Interviewer: The target is a cupin domain-containing protein from a Chloroflexota bacterium: MNEGPRRSSWNDLKTESLLGGTVKRRYVYGKNAMVAQIWLTKGAEVAEHVHEAEQITQVFTGALRLIFRTTGQTHDVRACEVIVIPPNVPHAAVALEDTYESDTFSPRRDDWINGTDAYLRTPKR

The starting nanobody, numbered sequentially along its chain, is: QVQLQESGGGLVQAGGSLRVSCAASGRTSSSLSIAWFRQAPGKEREFLAAMLSNGSTFYGDSVRGRFTISRDYAKNSVDLQLDGLRPEDTAVYYCAAERGGAISLDGDYILYWGQGTQVTVSS

Predicted starting complex, target first:
Amino acid sequence: MNEGPRRSSWNDLKTESLLGGTVKRRYVYGKNAMVAQIWLTKGAEVAEHVHEAEQITQVFTGALRLIFRTTGQTHDVRACEVIVIPPNVPHAAVALEDTYESDTFSPRRDDWINGTDAYLRTPKR
Amino acid sequence: QVQLQESGGGLVQAGGSLRVSCAASGRTSSSLSIAWFRQAPGKEREFLAAMLSNGSTFYGDSVRGRFTISRDYAKNSVDLQLDGLRPEDTAVYYCAAERGGAISLDGDYILYWGQGTQVTVSS
Repeated sequence: MNEGPRRSSWNDLKTESLLGGTVKRRYVYGKNAMVAQIWLTKGAEVAEHVHEAEQITQVFTGALRLIFRTTGQTHDVRACEVIVIPPNVPHAAVALEDTYESDTFSPRRDDWINGTDAYLRTPKR
Repeated sequence: QVQLQESGGGLVQAGGSLRVSCAASGRTSSSLSIAWFRQAPGKEREFLAAMLSNGSTFYGDSVRGRFTISRDYAKNSVDLQLDGLRPEDTAVYYCAAERGGAISLDGDYILYWGQGTQVTVSS
């Protein structure tokens, strides 16, 4: 639907509980971009995955460890810090503390919108 | 629902080549991201390569330079070309898929799988 501006309140958006309740998120998206608010409990793990969307992660409280096995690098992103993850770069994440952070994506995450993001919905066996 | 079928496995001598193919059916309006894995007896499943719905490709470290993932538009498949094969490449090769532009490199988190195709490399 090619409509004009759409205003929303975060308070009106559904908060999804993922990975056995260790990760919660809510998000808003347009045609080309998505912004998410994300809460992770200490020790929460997001399995290594890859997506086309460029990701900008900013941490408001806590600390998030990002793991980039293609380069062997690890980046700890703490409160008031931000990281840019380029398109098509595999990464995993671990919450070092209870963490509140925001992810911005371009293009938007259609797997989130369509509910096909199985790696976030199925606990590790 | 998405159904995946592998083909192209077989027996080949060391140093040889094979091409394995992954055909998808029951596709929805979303594009698929396809990954190839393998599993030898008694070993953990190993990620080999992936092609995202936008065409971007990624390779596991152990196979970089030897295996090539590509789309075959005539067969409407995602293929993995296996070059420089060694006896340790003997395994069942599986394709896996997710709808959309993301896929996990950890197979425990992937929903759609093919039945596998056997590749056997003799010395």

Designer: All structures and binding outcomes here come from computation, not measurement.

Interviewer: Is predicted binding lower or higher after L to R at position 52?

Designer: Much lower. The binder's L52, in CDR2, rests against target V50 and H51, and with arginine no reliable pose emerges. A long, charged side chain probably suits that partly nonpolar surface poorly.

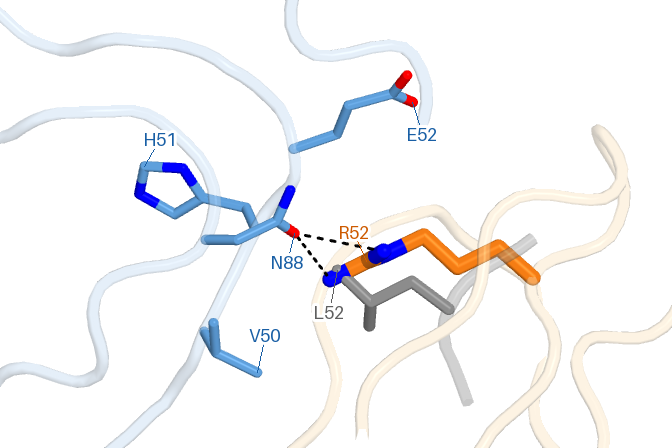
L to R at position 52 near target V50, H51, E52 and N88, with the old side chain gray, the new one orange and target residues blue. Dashes in these pictures mark polar contacts in a single prediction; the description keeps to bonds found in a majority of the models.

Interviewer: Consider L to E at position 105. Does it raise, lower or preserve predicted binding?

Designer: It lowers it sharply. This CDR3 leucine makes a backbone hydrogen bond with target E48 and nestles against E48, H49, V50 and P90. The glutamate design has no dependable pose, plausibly because it puts a negative charge against nonpolar groups and beside another acid.

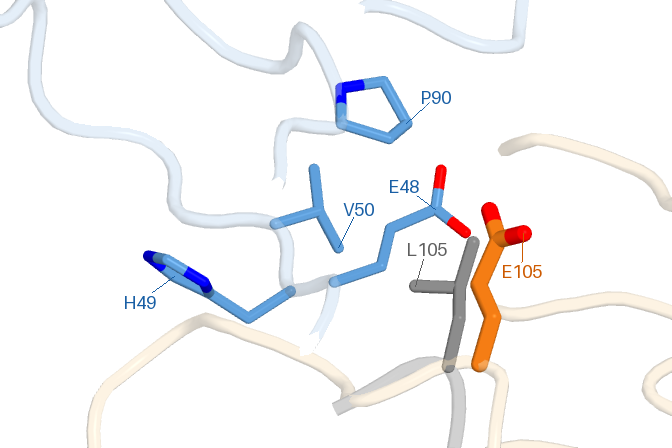
L to E at position 105, laid onto the earlier design's pose, with target E48, H49, V50 and P90.

Interviewer: Suppose L to T at position 111 were introduced. What would happen to binding?

Designer: It would likely improve. In CDR3, leucine leans on target A118, whereas the smaller, more polar threonine only grazes it. That contact seems dispensable, though losing it doesn't explain the gain. This design becomes the baseline.

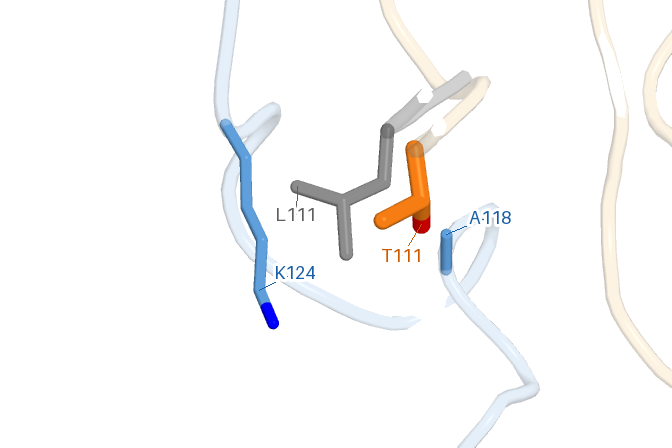
L to T at position 111, with target A118 and K124.

Interviewer: What is the expected outcome of I to N at position 103?

Designer: Probably greatly diminished binding. The backbone of I103, in CDR3, hydrogen bonds to that of target V50. Asparagine could in principle do the same, yet the complex cannot be placed with confidence. I infer that isoleucine's nonpolar bulk helps seat the loop.

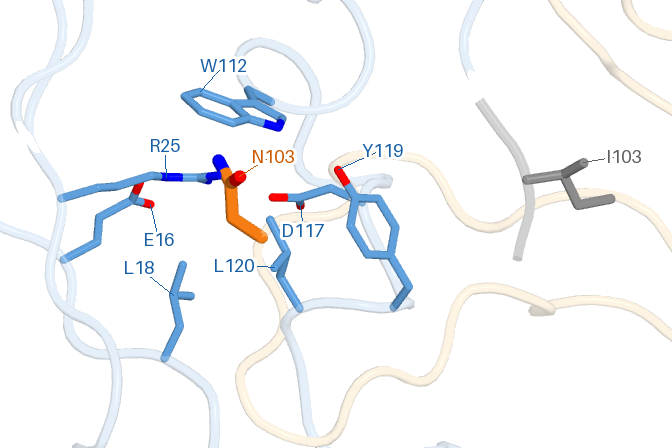
I to N at position 103, laid onto the earlier design's pose, with target residues including L18, W112, Y119 and L120.

Interviewer: Is A to S at position 102 something I'd regret ordering?

Designer: Not really; predicted binding is about the same. Serine keeps this CDR3 alanine's contact with target H51 and adds a hydrogen bond to target D111. However, the binder's G101 loses its backbone bond to target E52, and its L52 and S56 stop packing against target V50 and N88, respectively. These changes may cancel, and the baseline keeps alanine.

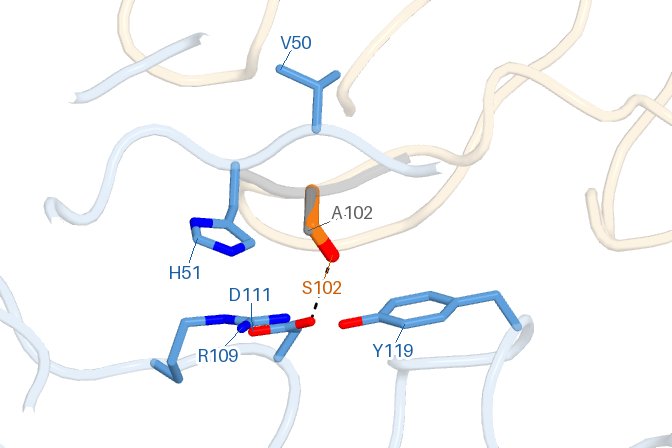
A to S at position 102, with target residues including H51 and D111.

Interviewer: After L to D at position 105, how well does the nanobody bind?

Designer: Probably far less well. As with glutamate, no trustworthy pose remains. Aspartate is shorter but equally charged, and presumably cannot replace leucine's greasy contact with target V50 and P90.

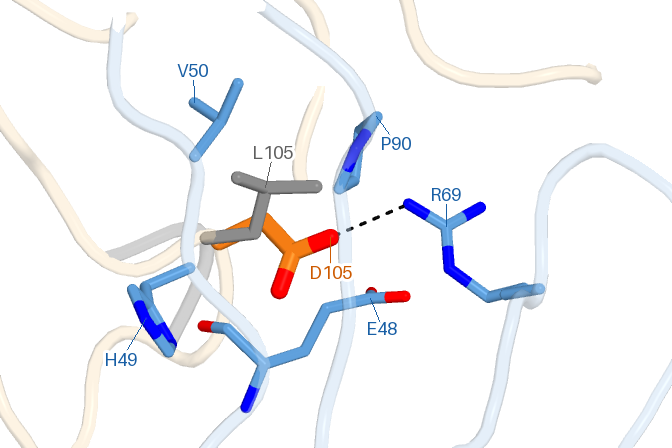
L to D at position 105, with target E48, H49, V50, R69 and P90.

Interviewer: Does L to G at position 52 leave predicted binding lower or higher?

Designer: Far lower, with no convincing pose. Glycine removes the side chain that meets target V50 and H51, and may loosen CDR2. Together with arginine, this suggests that avoiding charge is not enough: the space needs suitable filling.

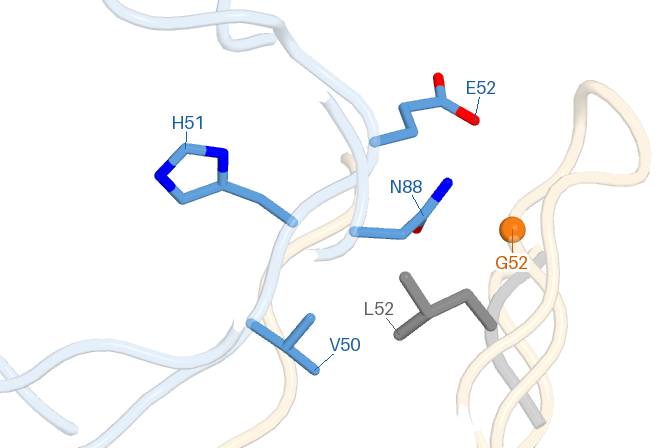
L to G at position 52, with target V50, H51, E52 and N88.

Interviewer: Consider G to K at position 101. Does it raise, lower or preserve binding?

Designer: It lowers it in the prediction. This CDR3 glycine forms a backbone hydrogen bond with target E52. Lysine loses that bond and merely brushes target V50, H51 and E52, with no salt bridge. The binder's N54, S56 and L105 also lose packing contacts. Glycine probably allows a close approach that a long side chain disturbs.

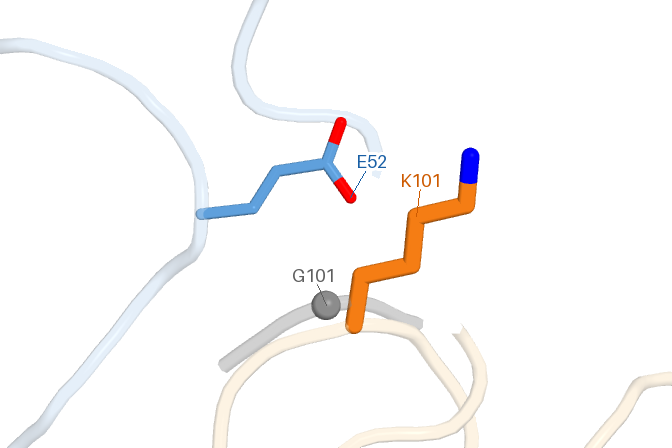
G to K at position 101, with target E52.

Interviewer: Suppose we introduce S to R at position 53. What happens?

Designer: Binding would likely improve. The CDR2 serine has no steady target contact, but arginine forms salt bridges with target E52 and D110. Reaching both acids appears to outweigh the binder's N54 no longer packing against E52. R53 joins T111 in the baseline.

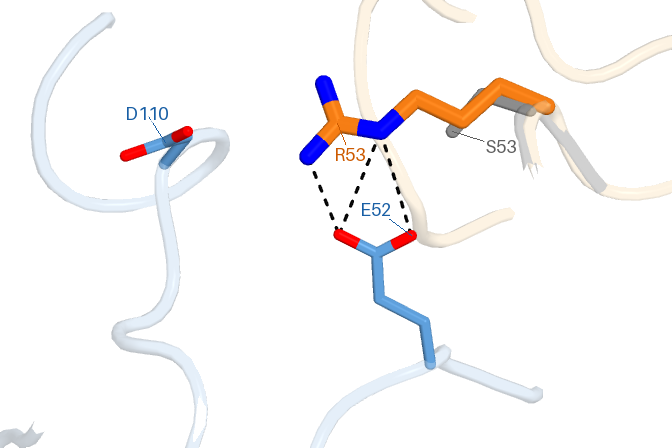
S to R at position 53, with target E52 and D110.

Interviewer: What outcome is expected from I to V at position 103?

Designer: Probably much weaker binding. Valine keeps the backbone bond to target V50, and the only contact lost is between the binder's Y109 and target P123. That hardly explains so large a drop. Given the asparagine result, I suspect isoleucine's full size and shape matter, since valine is just one carbon smaller.

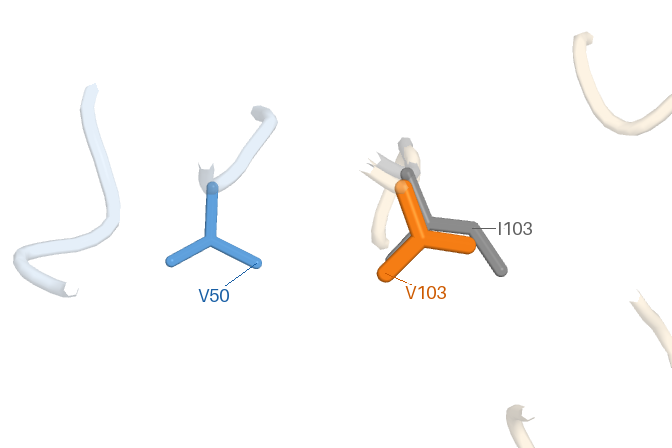
I to V at position 103, with target V50.

Interviewer: Would I regret ordering F to V at position 58?

Designer: No, predicted binding improves greatly. In CDR2, phenylalanine lies against target V50, N88 and P90, while valine touches just V50 and P90. The binder's N54 also loses a hydrogen bond to target N88. The contacts alone don't account for the gain, but a compact side chain may settle more easily on this nonpolar pair. The baseline takes on V58.

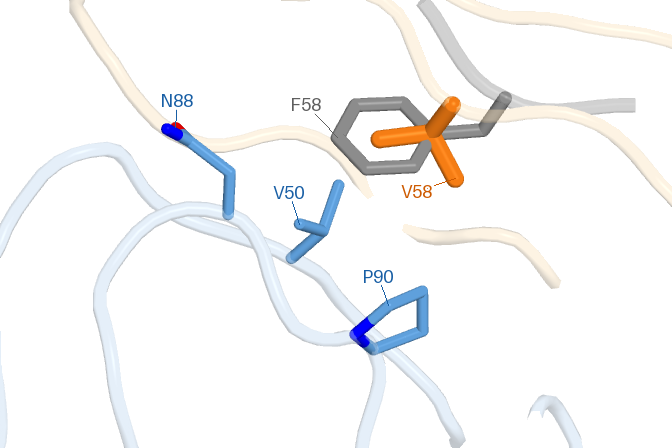
F to V at position 58, with target V50, N88 and P90.

Interviewer: After A to Y at position 102, how well does it bind?

Designer: Probably about as well as before. Tyrosine keeps alanine's contact with target H51, extends to D111, T116, D117 and Y119, and hydrogen bonds to the backbone of target T116 and A118. Meanwhile, the binder's D108 stops packing against target K124. There seems to be room for a ring, but extra contacts bring no clear benefit, so alanine stays.

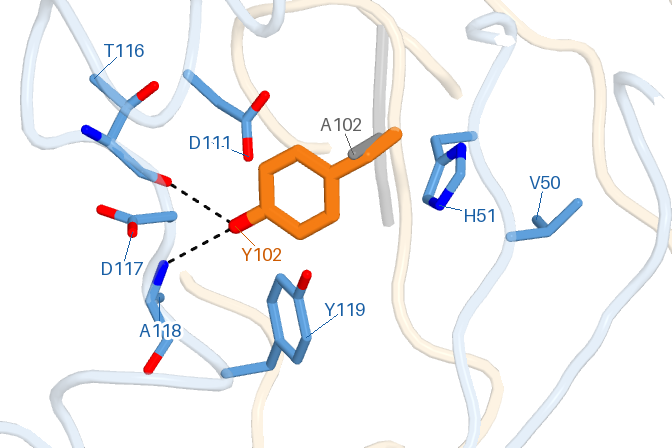
A to Y at position 102, with target residues including H51, D111, T116, A118 and Y119.

Interviewer: Is predicted binding lower or higher with D to I at position 108?

Designer: Neither; it is essentially the same. The CDR3 aspartate sits against target K124 and makes a backbone hydrogen bond with target R125. Isoleucine trades both for packing against R125. The negative charge seems unnecessary even beside these basic residues. The baseline is unchanged.

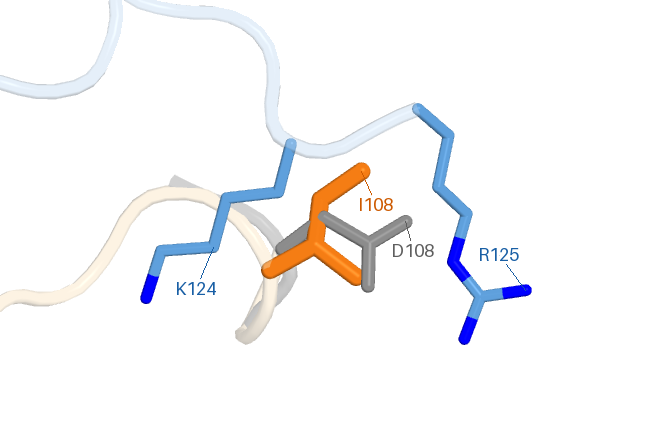
D to I at position 108, with target K124 and R125.

Interviewer: Consider L to F at position 105. What does it do to predicted binding?

Designer: It lowers it substantially. Phenylalanine keeps the backbone bond to target E48 and the packing against E48, V50 and P90, but loses H49. The binder's R99 lets go of target T116, and its D108 comes off target K124, although its Y109 gains target A118. The ring may displace CDR3. Taken with the two acids, this suggests the site needs leucine's shape as well as its nonpolar character.

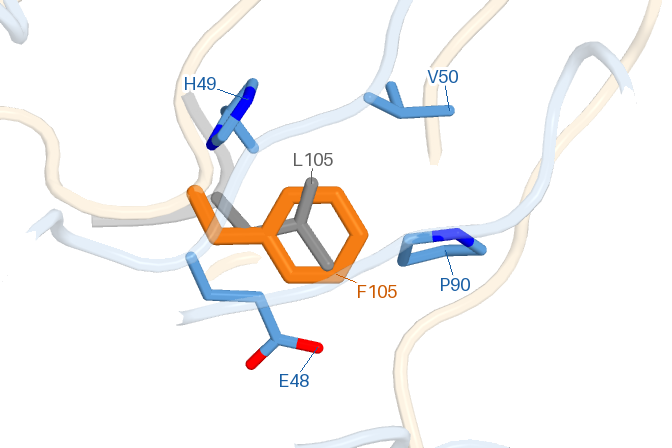
L to F at position 105, with target E48, H49, V50 and P90.

Interviewer: Suppose L to H at position 52 were introduced. What would happen?

Designer: Binding would probably weaken a great deal. Histidine still meets target V50 and H51 and even adds a hydrogen bond to target N88, so the contacts don't explain the loss. With arginine and glycine also faring badly, my inference is that a medium-sized aliphatic side chain fits best.

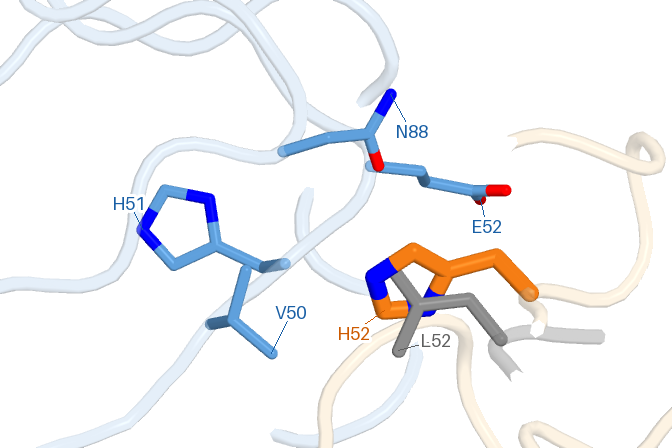
L to H at position 52, with target V50, H51, E52 and N88.

Interviewer: What is the expected outcome of I to K at position 110?

Designer: Probably much diminished binding. The CDR3 isoleucine only skims target R125, lysine makes no lasting target contact, and the binder's S104 gains packing against target Y119. None of this explains the drop. Isoleucine might support the loop's own fold, or lysine's charge might be unwelcome near the target's basic tail.

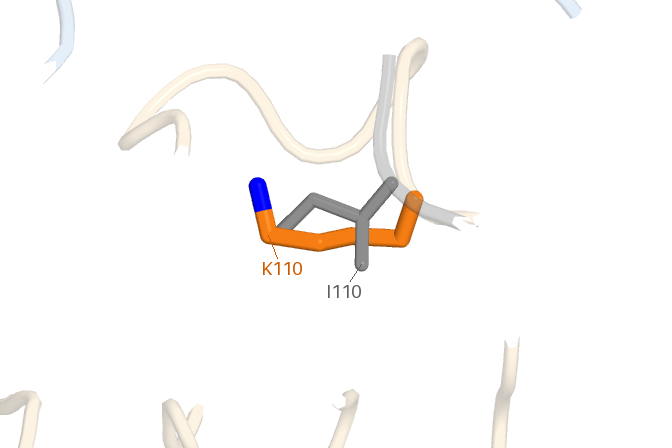
I to K at position 110, with no target residue close enough to be drawn.

Interviewer: Which design is best overall?

Designer: The one with S to R at position 53, F to V at position 58 and L to T at position 111. It has a confidently modelled interface and is predicted to bind far better than the start: QVQLQESGGGLVQAGGSLRVSCAASGRTSSSLSIAWFRQAPGKEREFLAAMLRNGSTVYGDSVRGRFTISRDYAKNSVDLQLDGLRPEDTAVYYCAAERGGAISLDGDYITYWGQGTQVTVSS

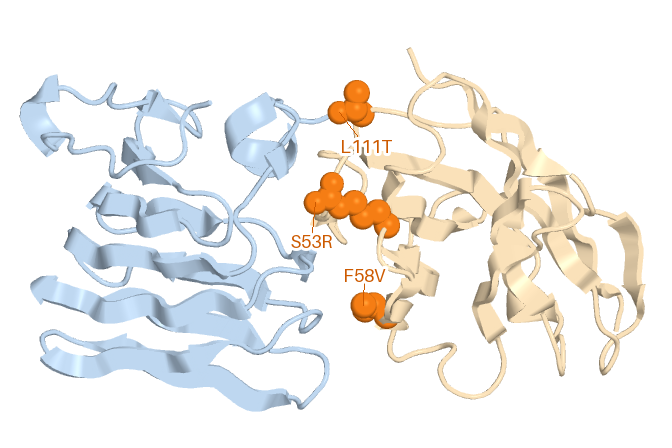
The whole final complex, with the target pale blue, the binder pale orange and the side chains that differ from the start as orange spheres.

Interviewer: What does this target want from a binder?

Designer: The predictions favor a CDR3 that follows the target's E48 to E52 stretch, with backbone hydrogen bonds from the binder's G101, I103 and L105. Around target V50, H51 and P90, they favor closely fitted aliphatic side chains: leucine at binder positions 52 and 105, and valine over phenylalanine at 58. Arginine at 53 pairs with target E52 and D110. Isoleucine is preferred at binder positions 103 and 110, and threonine over leucine at 111, for reasons the contacts leave unclear. Binder positions 102 and 108 tolerate the alternatives tried.

They disfavor acids or phenylalanine at 105, arginine, glycine or histidine at 52, asparagine or valine at 103, and lysine at 101 or 110. On this surface, fit and well-placed charge appear to matter more than added contacts.